The target was a Rheb homolog from abalone (Haliotis), a small GTP-binding protein, and the binder was a helical minibinder of 63 residues.

Target sequence: MNRESKITLNNDCCDHDELGSFHIAVCGDHGVGKRTLISKLKELWKETVDSVSTKTTYDAYGISDMGLAVTKRNTSRVSSLERVTVCDAYLLVYSLTDAASFQSVVAHRERLLDQHGIAVPIVFVANKVDIAGPTEKVDSVTRDLNITCQWEHGYVEVSAEDDVYIYKVIEQLVKHYTRVGPELRKGSSNA

Starting binder: MDIEELKKKYPRAYERAMDYIEEFKGGPFLKGEVAAIIDRLKSSDNPRLRAAAGLLYLKSKKE

Predicted structure:
């Protein structure tokens, strides 16, 4: 049983459109830098996954053979127009310089948990680290600890124009996706 | 509770706090920013964050 047979068949964007693709949703308010982040993720996906997949864990899940498919979601607009889409993982992107954008992705996290359950792979991405001031730096540490320790999601701070941090986003996506394990995904689909 | 008990009870908070301890030593955080972070974590109603605050305070060794 492979991953494709676990995908929900309701009109979602990652049904059989891109067999062999790792599908993510990139969610966040307008202006947080989703477009630039998506471009960098697509550019760096294959190289980063190949570099990381020298570890046997990634090879066991077949991720090293997958391309990347991305759906972009604006969390500050009407989300009722979104179809129920099942992705392999979800990036929740906010800007360190925009506190309202953080609250938007927290609300979106709650919707994802309601729709997909508590095991849904989620990674928060805090963008614009290069222009964050002292208050934003203090906020980011406490948010990180809440996200990673209370909610057990991934957390990465980036400037979307700085490739060094973009590879960490990919590593966190793969880490949180593989935490569930193939047998749990297989069982939930076949029951 | 001592550090080993904290590590067993709150392993993710322990690991993440240890990562930040290294950043506090060599990174961009000013002393006032470190103190503010510890105070905010200490005030949390989440015991995992309070445990992280305790570890950060003890390892900073600045009083």
């Amino acid at each position: 049983m492979n991953r494709e047979s676990k995908i929900t068949l309701n009109n979602d964007c990652c049904d059989h459109d891109e067999l062999g693709s790792f599908h993510i949703a990139v969610c966040g308010d307008h202006g947080v830098g989703k477009r630039t982040l998506i471009s960098k993720l697509k550019e760096l996906w294959k190289e980063t996954v190949d570099s990381v997949s020298t570890k046997t864990t990634y090879d066991a899940y077949g991720i090293s053979d997958m391309g990347l498919a991305v759906t972009k979601r604006n969390t500050s607009r009407v989300s009722s127009l979104e179809r129920v889409t099942v992705c392999d993982a979800y990036l929740l992107v906010y800007s360190l310089t925009d506190a309202a954008s953080f609250q938007s992705v927290v609300a979106h996290r709650e919707r994802l948990l309601d729709q997909h359950g508590i095991a849904v792979p989620i990674v928060f991405v805090a963008n614009k680290v290069d222009i964050a001031g002292p208050t934003e730096k203090v906020d980011s540490v406490t948010r990180d600890l809440n996200i990673t320790c209370q909610w057990e999601h991934g957390y990465v701070e980036v400037s979307a124009e700085d490739d060094v941090y973009i590879y960490k986003v990919i590593e966190q996506l793969v880490k949180h996706y593989t935490r569930v394990g193939p047998e749990l995904r297989k069982g939930s689909s076949n029951a | 509770m001592d550090i080993e008990e904290l590590k067993k009870k709150y392993p993710r908070a322990y690991e993440r706090a240890m990562d930040y301890i290294e950043e506090f030593k060599g990174g961009p955080f000013l002393k006032g920013e470190v103190a503010a972070i510890i105070d905010r974590l200490k005030s949390s109603d989440n015991p995992r964050l309070r445990a992280a605050a305790g570890l950060l305070y003890l390892k900073s060794k600045k009083e």

The site lay mainly along one target helix, where V138, V141, L145 and C149 formed a nonpolar stripe bordered by K137, D139, D144 and, in an adjoining loop, E152. Every residue numbered above 100 here is the target's, and the rest are the binder's. All structures and outcomes were computed, not measured. Each trial modified the current lead, initially the starting binder.

## Trial 1: Along helix 3

E33N/A36W/R40I replaced the salt-bridge partners of K137 and D139, along with an alanine resting on V138. The mutations were predicted to destabilize the complex severely. No reliable pose emerged, so lost charge pairing and crowding by tryptophan both remained possible causes.

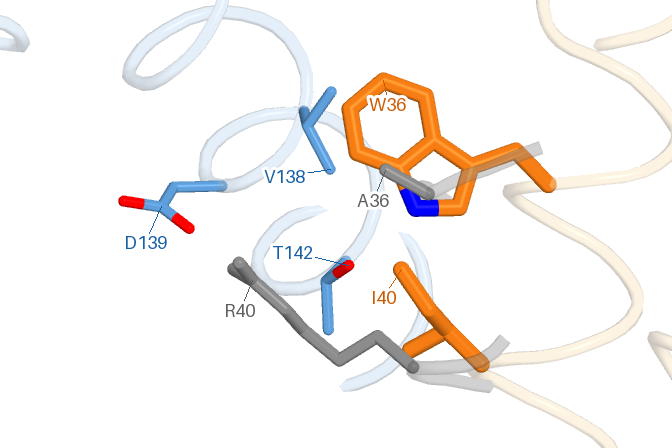
R40I and A36W, with old side chains gray, new ones orange, and target V138, D139 and T142 blue. The close-ups each come from a single predicted structure, whose polar contacts are dashed; the discussion ignores those that don't recur across predictions.

## Trial 2: Positions 16 and 33

R16F/E33N changed the arginine that paired with D144 and lay against L145, and the glutamate that paired with K137. The variant was predicted to bind far worse. It could not be placed with confidence, perhaps because two target charges had lost their partners.

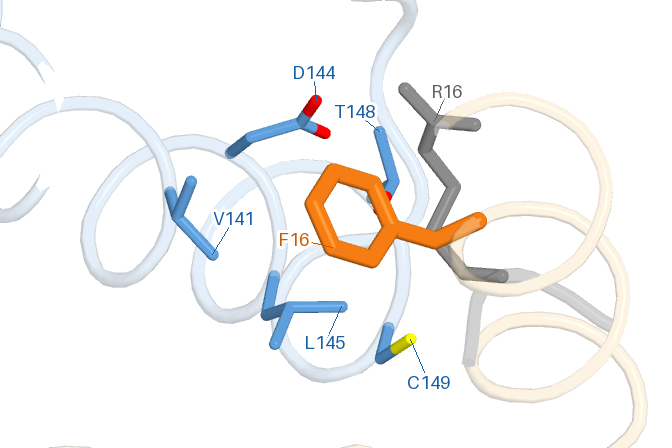
R16F beside target D144, L145 and C149.

## Trial 3: Positions 40, 41 and 49

R40P/L41K/L49Q altered residues that together covered T142, L145 and N146, with R40 also reaching D139. Modelling indicated greatly impaired binding, with no dependable arrangement. Proline may have disrupted helix 3, and polar side chains probably suited L145 poorly.

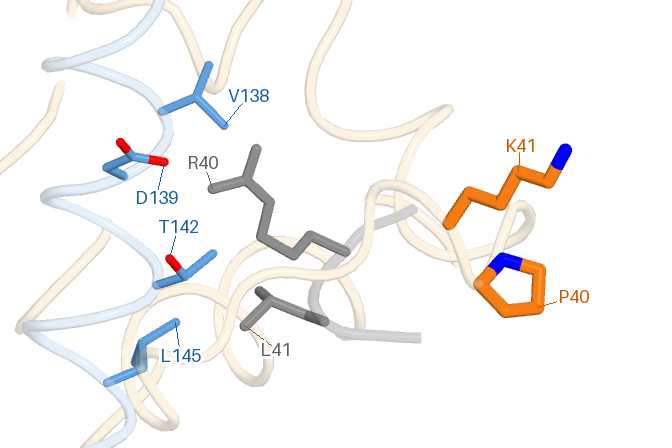
R40P and L41K, overlaid on the earlier pose, near target D139, T142 and L145.

## Trial 4: Positions 19, 36 and 48

In D19M/A36E/R48W, the aspartate had no lasting contact, the alanine sat on V138, and the arginine only grazed C149. The predicted verdict was an improved binder, and it became the current lead. W48 now lay against C149, as did R12, while E36 stayed on V138 and M19 brushed D144. Covering the cysteine with a broad aromatic ring plausibly helped, though no mutation was tested alone.

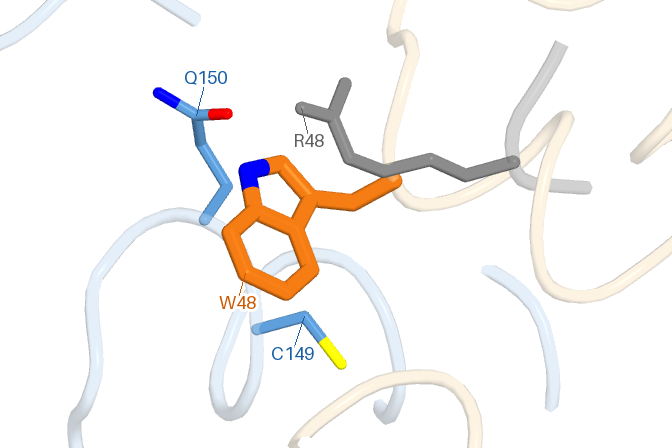
R48W beside target C149 and Q150.

## Trial 5: Positions 29 and 41

F29W/L41Y enlarged a loop residue lying on K137 and V141 and a leucine touching L145. The computed complex was strongly destabilized. Without a trustworthy pose, overcrowding by the larger rings was only a guess.

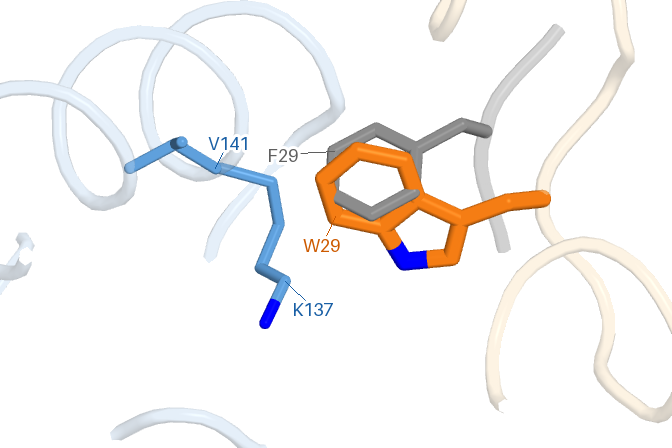
F29W beside target K137 and V141.

## Trial 6: Along helix 4

P47L/W48E/L49R replaced a proline with no steady contact, the tryptophan on C149, and the leucine on L145 and N146. This variant was expected to bind much worse. Its placement was uncertain, but charged groups would be costly to bury against the nonpolar stripe.

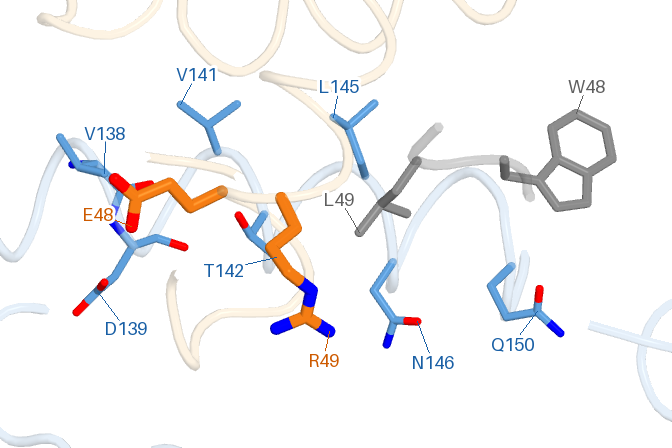
L49R and W48E, overlaid on the earlier pose, near target L145, N146 and Q150.

## Trial 7: Positions 16, 20 and 46

R16Y/Y20V/N46Y changed both polar partners of D144, plus an asparagine hydrogen-bonded to N146. The prediction was sharply impaired binding, with no well-defined pose. Stripping D144 of its partners was one plausible cause, inseparable here from the added bulk at 46.

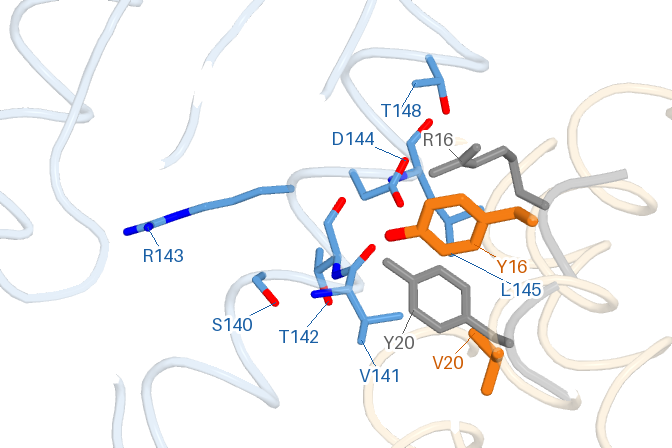
R16Y and Y20V, overlaid on the earlier pose, near target V141, D144 and L145.

## Trial 8: Positions 12, 46 and 49

R12I/N46S/L49D replaced the arginine holding E152 and the C149 backbone, the asparagine bonded to N146, and the leucine on L145 and N146. The result was a far poorer predicted binder that could not be reliably positioned. A carboxylate beside L145 may have compounded the loss of the arginine's polar contacts.

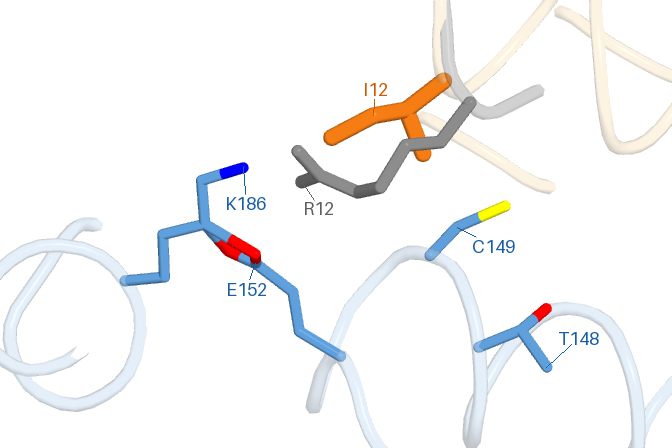
R12I, overlaid on the earlier pose, near target C149 and E152.

## Trial 9: Positions 13 and 20

A13N/Y20F changed an alanine skimming C149 and a tyrosine that lay on V141 and hydrogen-bonded to D144. The pair greatly destabilized the modelled complex, leaving no credible pose. The missing hydroxyl may have mattered, but asparagine could equally have fitted badly in the alanine's place.

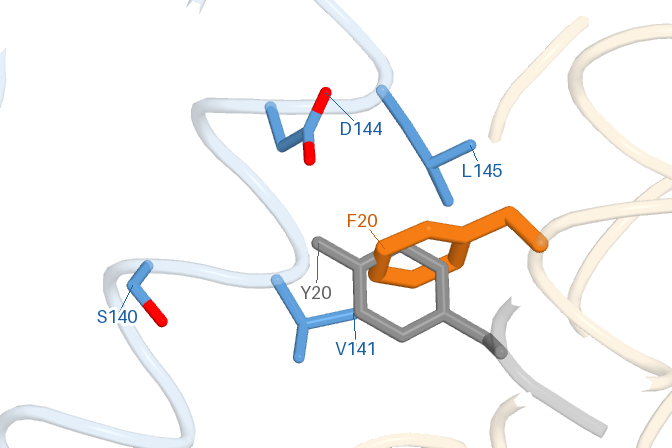
Y20F beside target V141 and D144.

## Trial 10: Position 16

R16M alone replaced the arginine that paired with D144 and leaned on L145. The variant was predicted to bind worse. Methionine touched L145, T148 and C149, and P28 and E33 gained polar contacts with K137. These apparently could not make up for the salt bridge to D144.

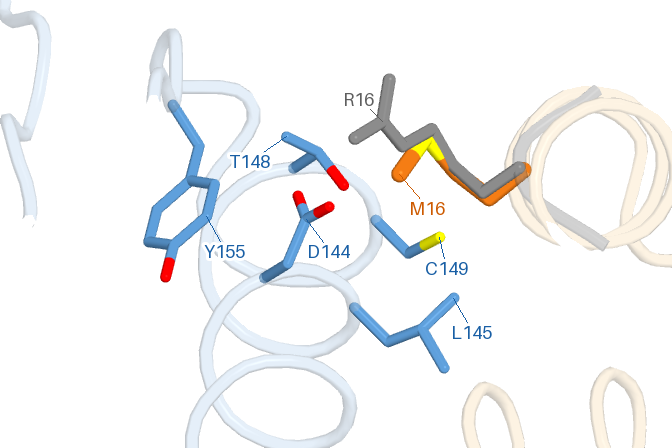
R16M among target D144, L145, T148 and C149.

## Trial 11: Positions 13, 36 and 41

A13V/E36Q/L41R altered a light contact with C149 and firmer ones with V138 and L145. Computed binding was heavily impaired, and the binder's position was unresolved. Arginine beside L145 was a natural suspect, although the other mutations could have contributed.

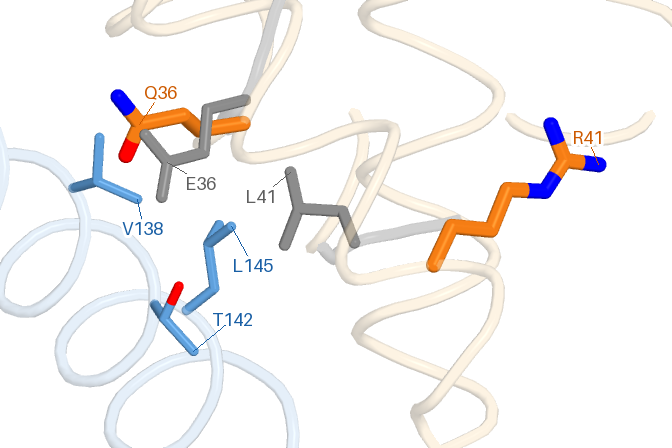
L41R and E36Q near target V138, T142 and L145.

## Trial 12: Positions 29 and 40

F29Y/R40T changed the phenylalanine on K137 and V141, and the arginine that lay on V138 and paired with D139. The prediction was a better binder, which became the current lead. Y29 only brushed K137 and V141, T40 grazed V138 and T142, and E33 lost its contact with V138. These sparser contacts did not explain the gain, but the D139 salt bridge was evidently dispensable here.

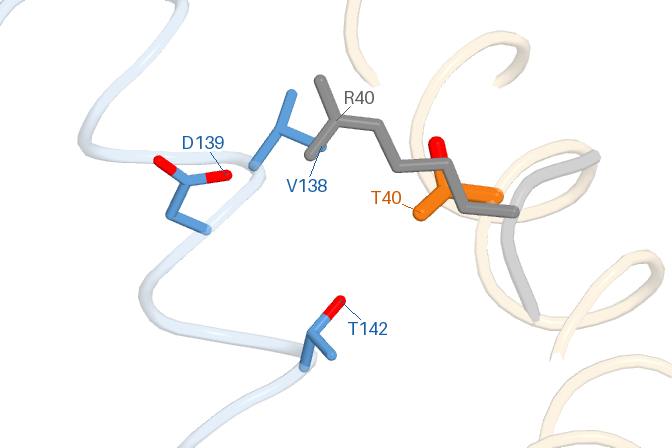
R40T beside target V138, D139 and T142.

## Trial 13: Position 37

I37V trimmed one carbon from the side chain resting on V138 and V141. It destabilized the predicted complex. Valine still touched both, while Y29 settled onto V141 and E33 onto V138. Isoleucine probably filled the space between the target valines more completely.

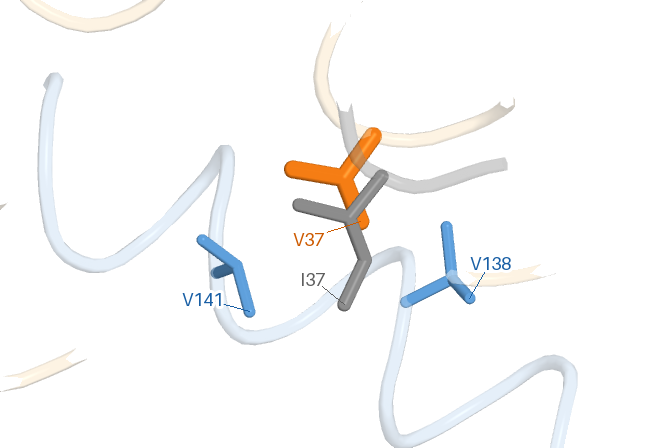
I37V beside target V138 and V141.

## Trial 14: Position 12

R12K kept the positive charge on a residue lying against C149 and E152. The variant was modelled to bind far worse. Lysine retained both contacts but came close to target R179. Repulsion may have contributed, as may the loss of arginine's flat, hydrogen-bonding guanidinium group.

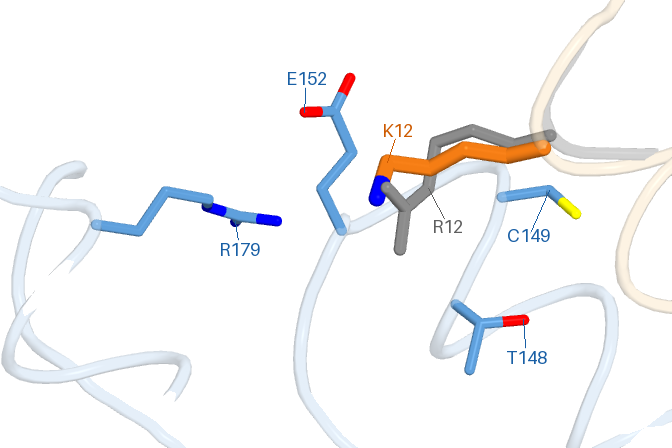
R12K near target C149, E152 and R179.

## Trial 15: Position 9

K9R changed a helix 1 residue with no persistent target contact. Predicted binding was essentially unaltered, and the mutation was not kept. Arginine did not engage the target either, which probably explained the indifference.

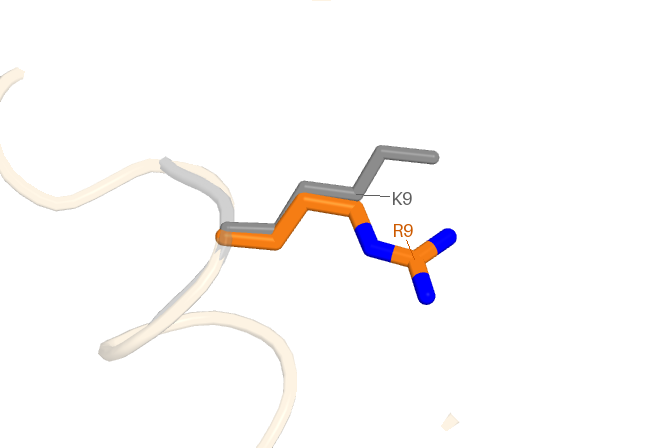
K9R, with the old binder overlaid on the new pose and no target residue near enough to draw.

## Trial 16: Positions 12, 16 and 47

R12Q/R16L/P47A replaced the arginines facing E152 and D144, plus a proline with no regular partner. The computed verdict was a much weaker binder, without a convincing pose. Losing both arginines was the likely reason, given the earlier single mutations at 12 and 16.

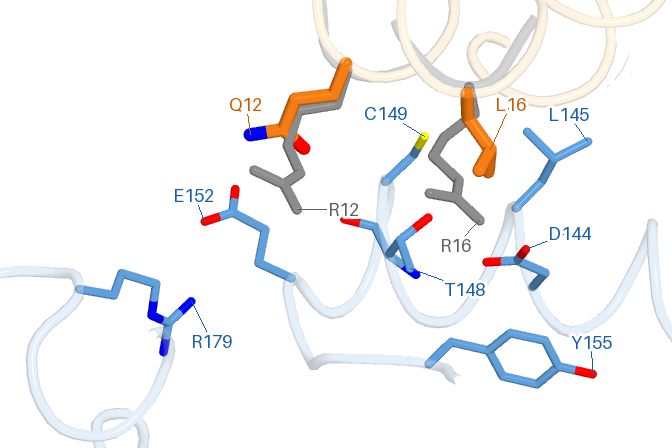
R16L and R12Q near target D144, L145, C149 and E152.

## Trial 17: Position 33

E33V replaced the glutamate that touched P134 and formed a salt bridge with K137. It was predicted to stabilize the complex and was kept. Valine stayed on P134, E23 took over the pairing with K137, and L49 gained contact with N146. A nonpolar side chain probably suited the proline ring better, at little cost once K137 had another partner. The polar E33N had appeared only alongside other mutations, so its own effect remained unknown.

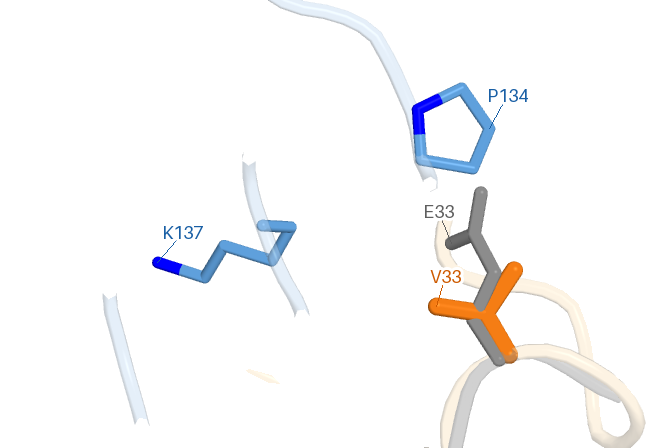
E33V beside target P134 and K137.

## What the predictions favored

The best design came from trial 17 and carried D19M/F29Y/E33V/A36E/R40T/R48W. It was predicted to bind far better than the start, with a confidently modelled interface.

Final binder: MDIEELKKKYPRAYERAMMYIEEFKGGPYLKGVVAEIIDTLKSSDNPWLRAAAGLLYLKSKKE

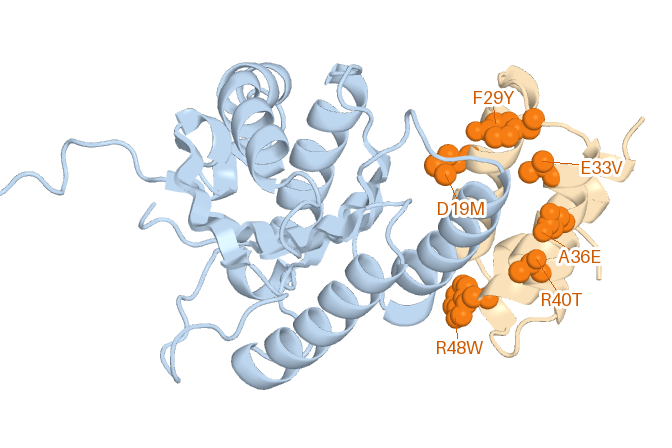
The final complex, with the target pale blue, the binder pale orange, and side chains that differ from the start as orange spheres.

The predictions favored nonpolar cover along the target helix: V33 on P134, the full bulk of I37 on V138 and V141, L41, L49 and A52 around L145, and W48 on C149. Single mutations supported the choices at 33 and 37, whereas the evidence for 41, 48 and 49 came from combinations, and 52 was never varied.

Along the edges, they favored arginine at 12 for E152 and the C149 backbone, and arginine at 16 for D144. Y20 also hydrogen-bonded to D144, N46 bonded to N146 and Q150, and E23 supplied an acid for K137, though none of these was tested alone. Salt bridges from 33 and 40 could be given up. The changes to avoid, on these predictions, were replacing R12 (even with lysine) or R16, shortening I37, and, less certainly, removing the Y20 hydroxyl or putting polar or charged side chains against L145.